The target is a cupin domain-containing protein from an unclassified Mesorhizobium. Its site consists mainly of β-strands rich in aromatic residues, together with adjoining loops.

Target sequence: MHVAAANGAAGLCIFEQWVGPGSGAPTHAHMVEEVLTVIAGEAEMWVDDRRAVLAAGQSLIIPAHRKHGFRNVASGTLHIHAVLASPIFEASFDGAAEPVRRWTA

The binder is a nanobody (VHH) with this starting sequence: QVQLVETGGGLVQPGGSLRLSCTASGFTFSDYEMHWVRQAPGKGLEWLSSIKAKTGKTSYADSVKGRFTISRDNAKNTLYLQMNSLQPDDTAVYFCARDNEDGYGPAFPYWGQGTQVTVSS

The predicted pose of the binder on its target:
Amino acid sequence: MHVAAANGAAGLCIFEQWVGPGSGAPTHAHMVEEVLTVIAGEAEMWVDDRRAVLAAGQSLIIPAHRKHGFRNVASGTLHIHAVLASPIFEASFDGAAEPVRRWTA
Amino acid sequence: QVQLVETGGGLVQPGGSLRLSCTASGFTFSDYEMHWVRQAPGKGLEWLSSIKAKTGKTSYADSVKGRFTISRDNAKNTLYLQMNSLQPDDTAVYFCARDNEDGYGPAFPYWGQGTQVTVSS
Repeated sequence: MHVAAANGAAGLCIFEQWVGPGSGAPTHAHMVEEVLTVIAGEAEMWVDDRRAVLAAGQSLIIPAHRKHGFRNVASGTLHIHAVLASPIFEASFDGAAEPVRRWTA
Repeated sequence: QVQLVETGGGLVQPGGSLRLSCTASGFTFSDYEMHWVRQAPGKGLEWLSSIKAKTGKTSYADSVKGRFTISRDNAKNTLYLQMNSLQPDDTAVYFCARDNEDGYGPAFPYWGQGTQVTVSS
């Protein structure tokens, strides 16, 4: 985590993830807009029923409430950078009763 | 080196049961929350269940609640998924995954290679 409520952010959450081959993020949603950027590697990303492969330097805007996920489809480490329009990371896996929350004040 | 290996998949008739196992090595298994995730053909990754390391608290996706049971045996470094009342829609590759110790984003950094479950009517 780089920026969040935990270290004084009022409106943004910024973090990075390093994901091994074949691993990823299961389908989930946020209450706010997210931007995902591939820093290195290749990711298959889906938003609702639409899928695309993103490579290094490419970004995806995920509107608030849209179900999405990604998977590392290459043989190396996938490096993802994320920005959320909220100071607190919150995500709801599809069908889960409780959200995951990170980096509260 | 973190390794997760799923076993126990196979072909089963609708209404049948299977028990999946995930053997872990290369980390202190008892310190980590563990998850089950599946991928049906042509679909994204669907989170199914989790079990916390310290409390043993379990959580389930609505699609499997009441039919699937997650458990762990820390002495054997093994995660389990008991699957009952299986239906054709449960056909997928099933993965176990380790949660992050620091709890960043929604991605799990380490997954197994998966085990195929096929429910054929």

All structures and outcomes here are computed predictions that have not been tested experimentally. Numbering is sequential along each chain and follows no antibody scheme. Each round edits the template, meaning the best design so far.

Initially, the binder's framework residues V37, L45, W47 and W111 surround target P26. Binder L45 also forms backbone hydrogen bonds with target T27, and binder Q39 hydrogen-bonds to target R71. CDR3 extends over target F15, Q17, A25, H28 and F89.

Round 1 tests G105V in CDR3, which comes out behind in the prediction. The glycine grazes target F15, Q17, F89 and W103, whereas valine rests against Q17 alone, and binder P106 loses target A25. A branched side chain may restrict a loop that relies on glycine's flexibility.

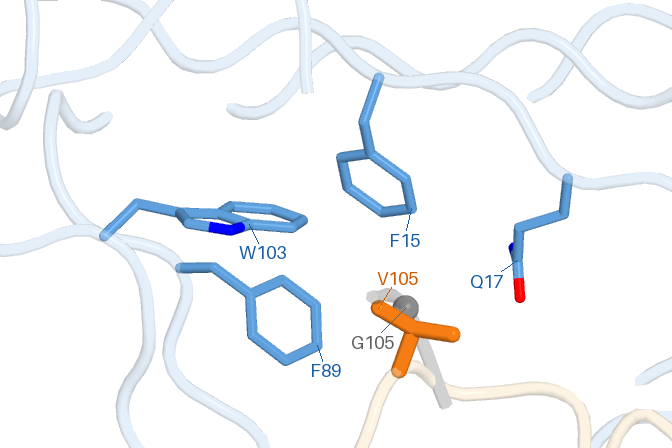
G105V, with the old side chain in gray, the new in orange, and target F15, Q17, F89 and W103 in blue. These views use one predicted model apiece and draw its polar contacts as dashes; the text follows the consensus of the predictions, so the two can differ.

In round 2, the CDR3 edit P106S is predicted to diminish binding sharply. Proline lies against target F15, A25, H28 and F89. Serine keeps only H28, adding a hydrogen bond that apparently cannot make up for the lost nonpolar packing.

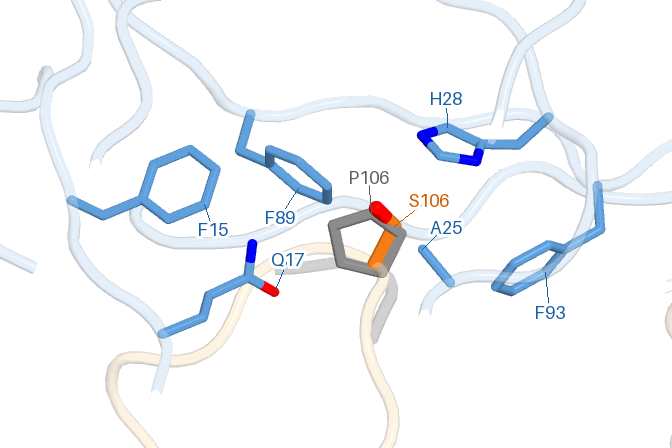
P106S beside target F15, A25, H28 and F89.

Round 3 combines E101D+P109D in CDR3 and is expected to reduce affinity. Binder position 101 has no stable contact with either side chain. At 109, proline skims target W18, G20 and S23, and aspartate only S23. Binder A107 also loses its backbone hydrogen bond to target Q17, which may contribute.

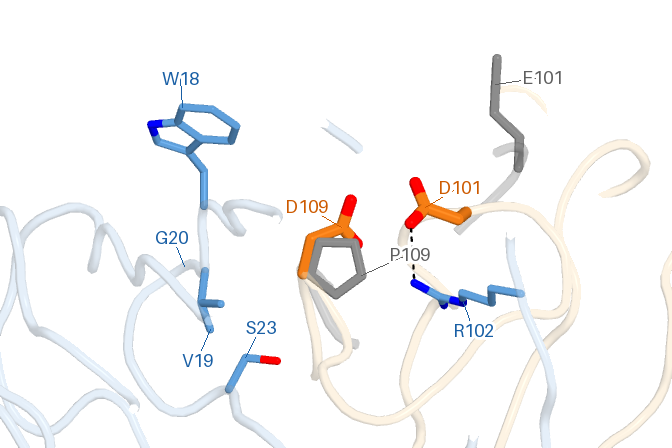
E101D+P109D with target W18, G20, S23 and R102.

P106Y+A107S, in round 4, is predicted to be harmful. Tyrosine retains the proline's partners. Serine hydrogen-bonds to target Q17, as the alanine's backbone does, but gives up packing against target A25 and F70. Lost nonpolar contact or tyrosine's bulk could be responsible, and new contacts from binder G42 and D62 do not compensate.

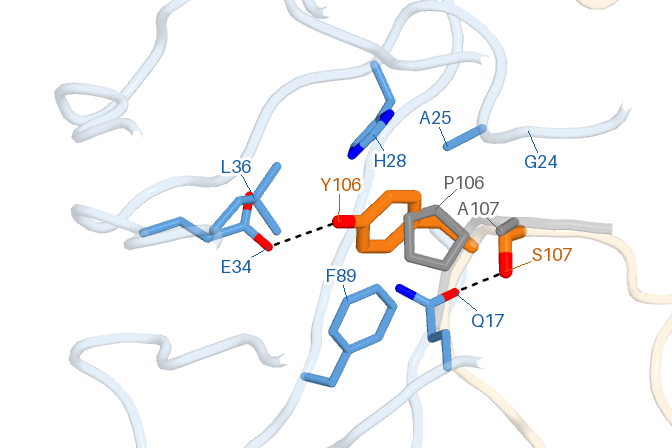
P106Y+A107S among target Q17, A25, H28 and F89.

Round 5 makes the CDR3 edit F108Q and comes out far behind in the prediction. Phenylalanine packs against target P26 and F93 while its backbone pairs with target G24. The variant cannot be placed reliably, so its contacts are unknown, but the ring plausibly anchors the loop in a way a polar amide cannot.

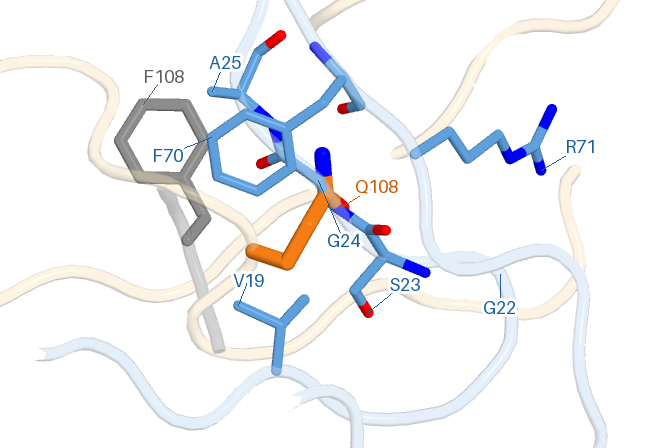
F108Q overlaid on the template's pose, near target S23, G24, A25 and F70.

In round 6, K52Q+Y104P is predicted to boost binding. Binder position 52, in CDR2, makes no lasting contact before or after. In CDR3, tyrosine touches target Q17 and W103, whereas proline meets M1, F15 and W103. Binder G42 gains a backbone hydrogen bond to target R51. Proline may stiffen the loop usefully, although the two effects are not separated. Both edits enter the template.

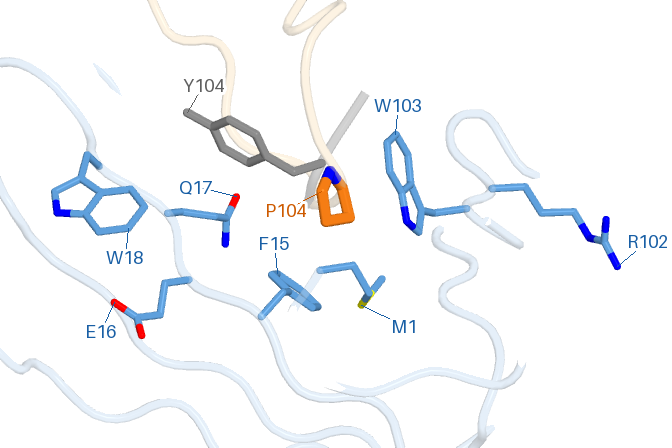
Y104P with target M1, F15, Q17 and W103.

Round 7 introduces G56D in CDR2, which is expected to reduce affinity. Neither residue holds a contact with the target, so the interface offers no explanation.

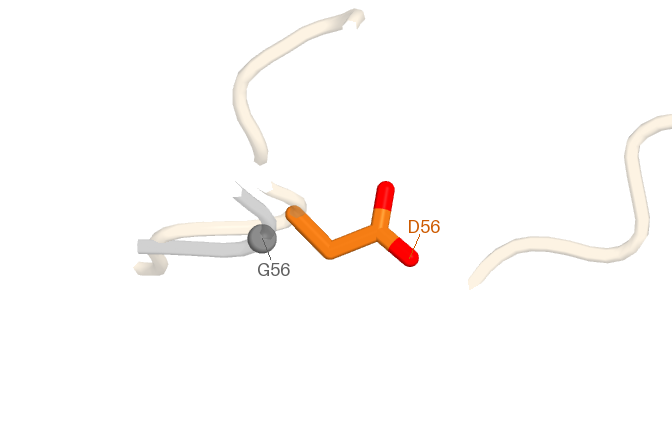
G56D, with no target residue near enough to draw.

E33F+A107F, in round 8, comes out ahead in the prediction. Binder position 33, in CDR1, remains without a stable partner. At 107, alanine's backbone bond to target Q17 and packing against A25 and F70 give way to a ring contacting A25, H28, F89, A91 and F93. Binder P106 loses target A25 but gains Q17, W103 and a backbone hydrogen bond to R102, while binder P104 releases target F15 and W103. Fuller coverage of the aromatic patch is a plausible cause, though neither edit is tested alone. Both are carried forward.

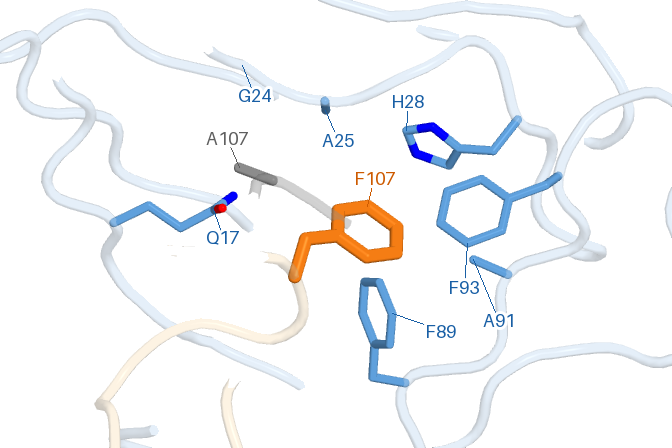
A107F among target A25, H28, F89, A91 and F93.

In round 9, D31S in CDR1 is predicted to be harmless but brings no gain. Neither aspartate nor serine engages the target steadily, and the template stays unchanged.

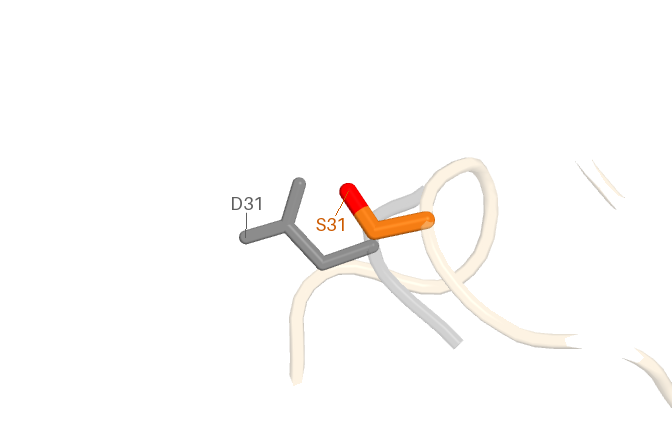
D31S, with no target residue within drawing range.

Round 10 tests G105W, which is expected to reduce affinity greatly. Glycine lightly brushes target E16, Q17 and W103, whereas tryptophan reaches A91, F93, V100 and R102 in a shifted pose. Binder P104 gains contacts, but binder P106 loses target F15, Q17 and F89. As with valine, adding a side chain here seems to unseat P106.

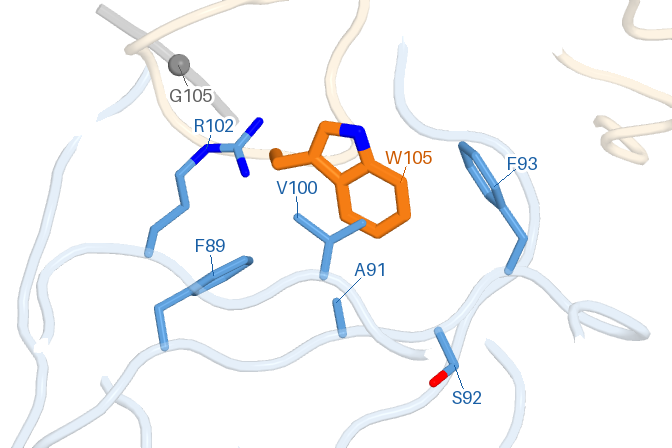
G105W near target A91, F93, V100 and R102, with the old binder overlaid on the new pose.

G56D+E101D, in round 11, comes out about level in the prediction and is not kept. Neither binder position has a persistent contact before or after. The contacts do not explain why the earlier penalty for G56D is absent here.

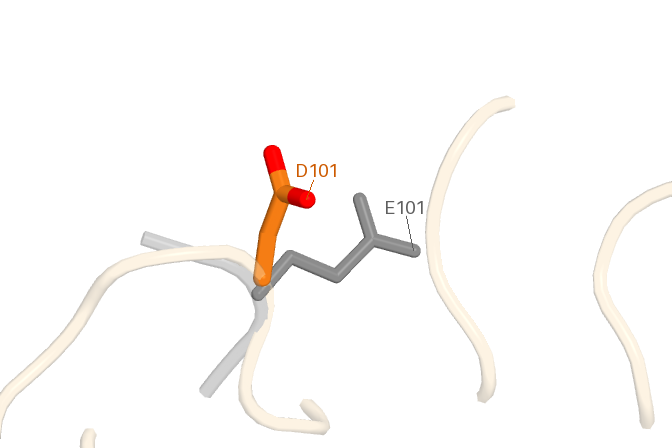
E101D from the paired edit, with no target residue close enough to show.

Round 12 takes E101D alone and is predicted to leave binding essentially unchanged. This fits the shortening of an acidic side chain that has no regular partner in either form. The template keeps E101.

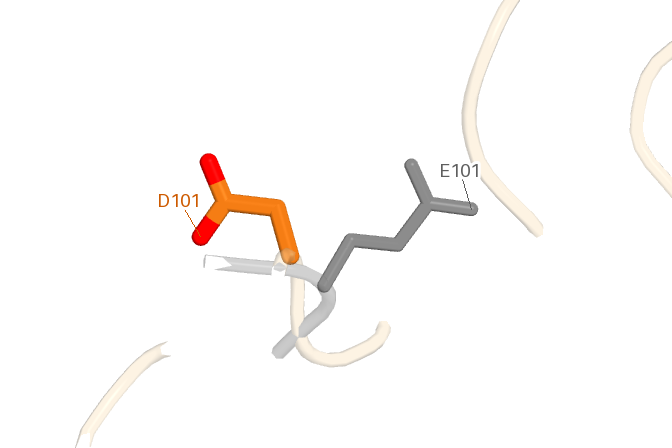
E101D alone, with no target residue in drawing range.

In round 13, the CDR3 pair D99Q+P106V is predicted to diminish binding. Glutamine forfeits the aspartate's salt bridge to target R102. Valine leaves the proline's partners F15, Q17, R102 and W103, and meets target H28, F89, A91, F93 and V100. The pose moves and some framework contacts disappear. Losing either the charge pair or the proline ring could account for this.

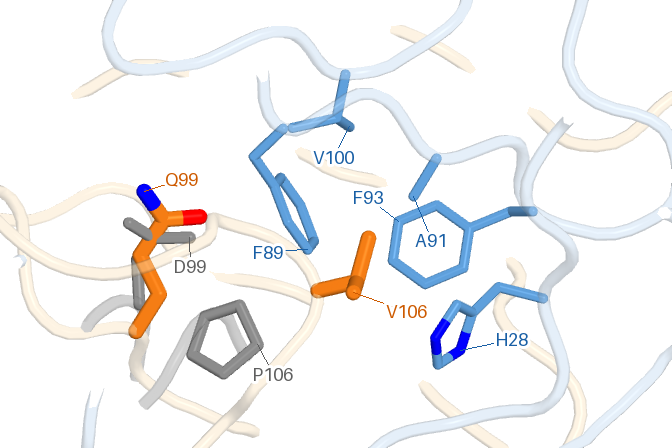
D99Q+P106V near target H28, F89, F93 and V100, with the old binder laid over the new pose.

Round 14 makes P106Q, which is predicted to be very harmful. Of the proline's partners, glutamine retains only target F89, and it adds H28. The binder shifts, and its F107 loses target A25, H28 and F89. This suggests that proline also holds the neighboring ring in place.

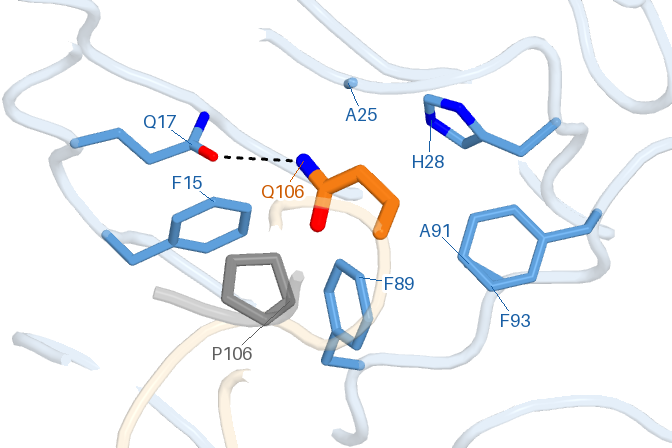
P106Q with target F15, Q17, H28 and F89, the old binder superposed on the new pose.

P109D alone, in round 15, is expected to enhance affinity and joins the template. Neither residue makes a sustained contact, and binder G42 loses its bond to target R51, so the contacts leave the gain unexplained. The same edit fares worse in round 3, with E101D and an earlier template, so its effect may depend on context.

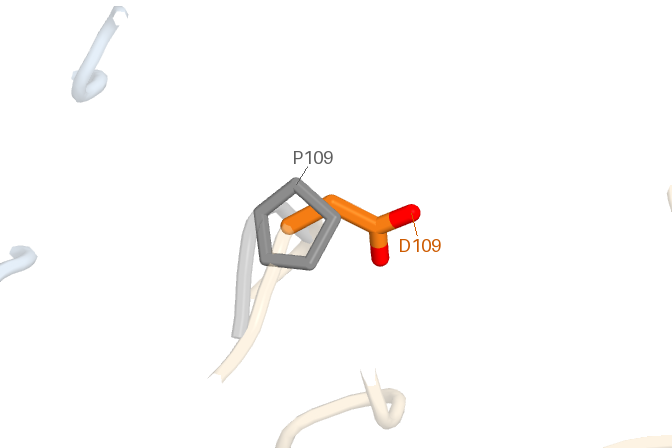
P109D, with no target residue near enough to appear.

Round 16 pairs P104Y+F107I and comes out far behind in the prediction. In the template, P104 pairs its backbone with target M1 and touches W18, while tyrosine instead meets target R102 and W103. Isoleucine exchanges the ring's patch of target A25, H28, F89, A91, F93 and V100 for F15, Q17 and F70. The pose shifts, and binder P106 loses target F15 and Q17. Either edit may upset the loop's fit.

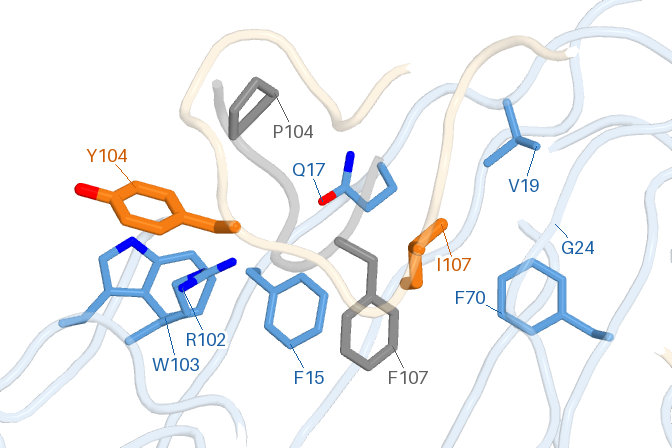
P104Y+F107I with target F15, Q17, F70, R102 and W103.

In round 17, P106N+F107I is predicted to be harmful. Asparagine keeps only target F89 of the proline's partners, hydrogen-bonds to H28 and touches A91 and F93. Isoleucine again leaves that patch for target F15, Q17 and F70. The pose shifts, and binder Q39, L45 and D62 lose some packing. A small amide probably covers the patch less well than phenylalanine does.

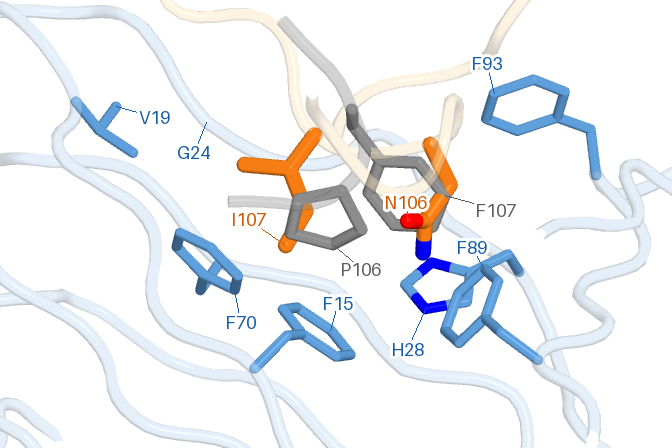
P106N+F107I near target F15, H28, F70, F89 and F93, with the old binder overlaid on the new pose.

The best design overall carries E33F+K52Q+Y104P+A107F+P109D. It comes out far ahead of the start in the prediction, and its interface is modelled with confidence.

Final sequence: QVQLVETGGGLVQPGGSLRLSCTASGFTFSDYFMHWVRQAPGKGLEWLSSIQAKTGKTSYADSVKGRFTISRDNAKNTLYLQMNSLQPDDTAVYFCARDNEDGPGPFFDYWGQGTQVTVSS

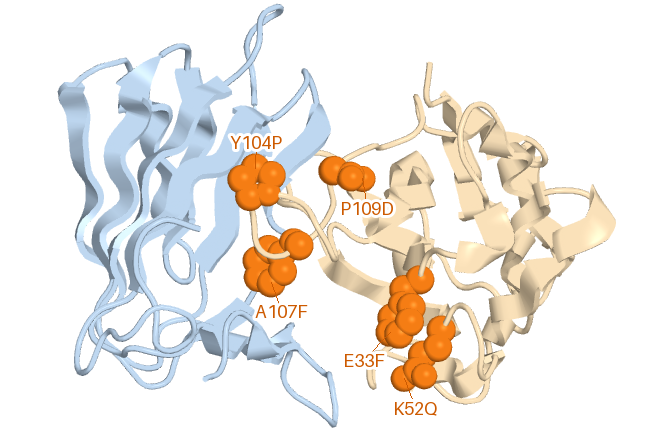
The final complex, with the target in pale blue, the binder in pale orange and side chains that differ from the start as orange spheres.

For this target, the predictions favor a binder that uses both its framework and CDR3. The framework contacts, which no edit tests directly, place hydrophobic V37, L45 and W47 around target P26, W111 against target S23 and G24, and polar Q39 at target R71. Binder L45 and D62 add backbone bonds to target T27 and G95, respectively.

In CDR3, the clearest predicted preferences are glycine at 105, proline at 106 against target F15, Q17, F89 and W103, and phenylalanine at 108 against target P26 and F93. Paired edits also support proline at 104, phenylalanine at 107 on the patch around target H28, F89 and F93, and aspartate at 99 opposite target R102. Aspartate at 109 is favored in the final loop despite having no stable partner. The predictions argue against adding bulk at 105, putting polar side chains at 106 or 108, and gaining new contacts at the cost of displacing binder P106 and F107.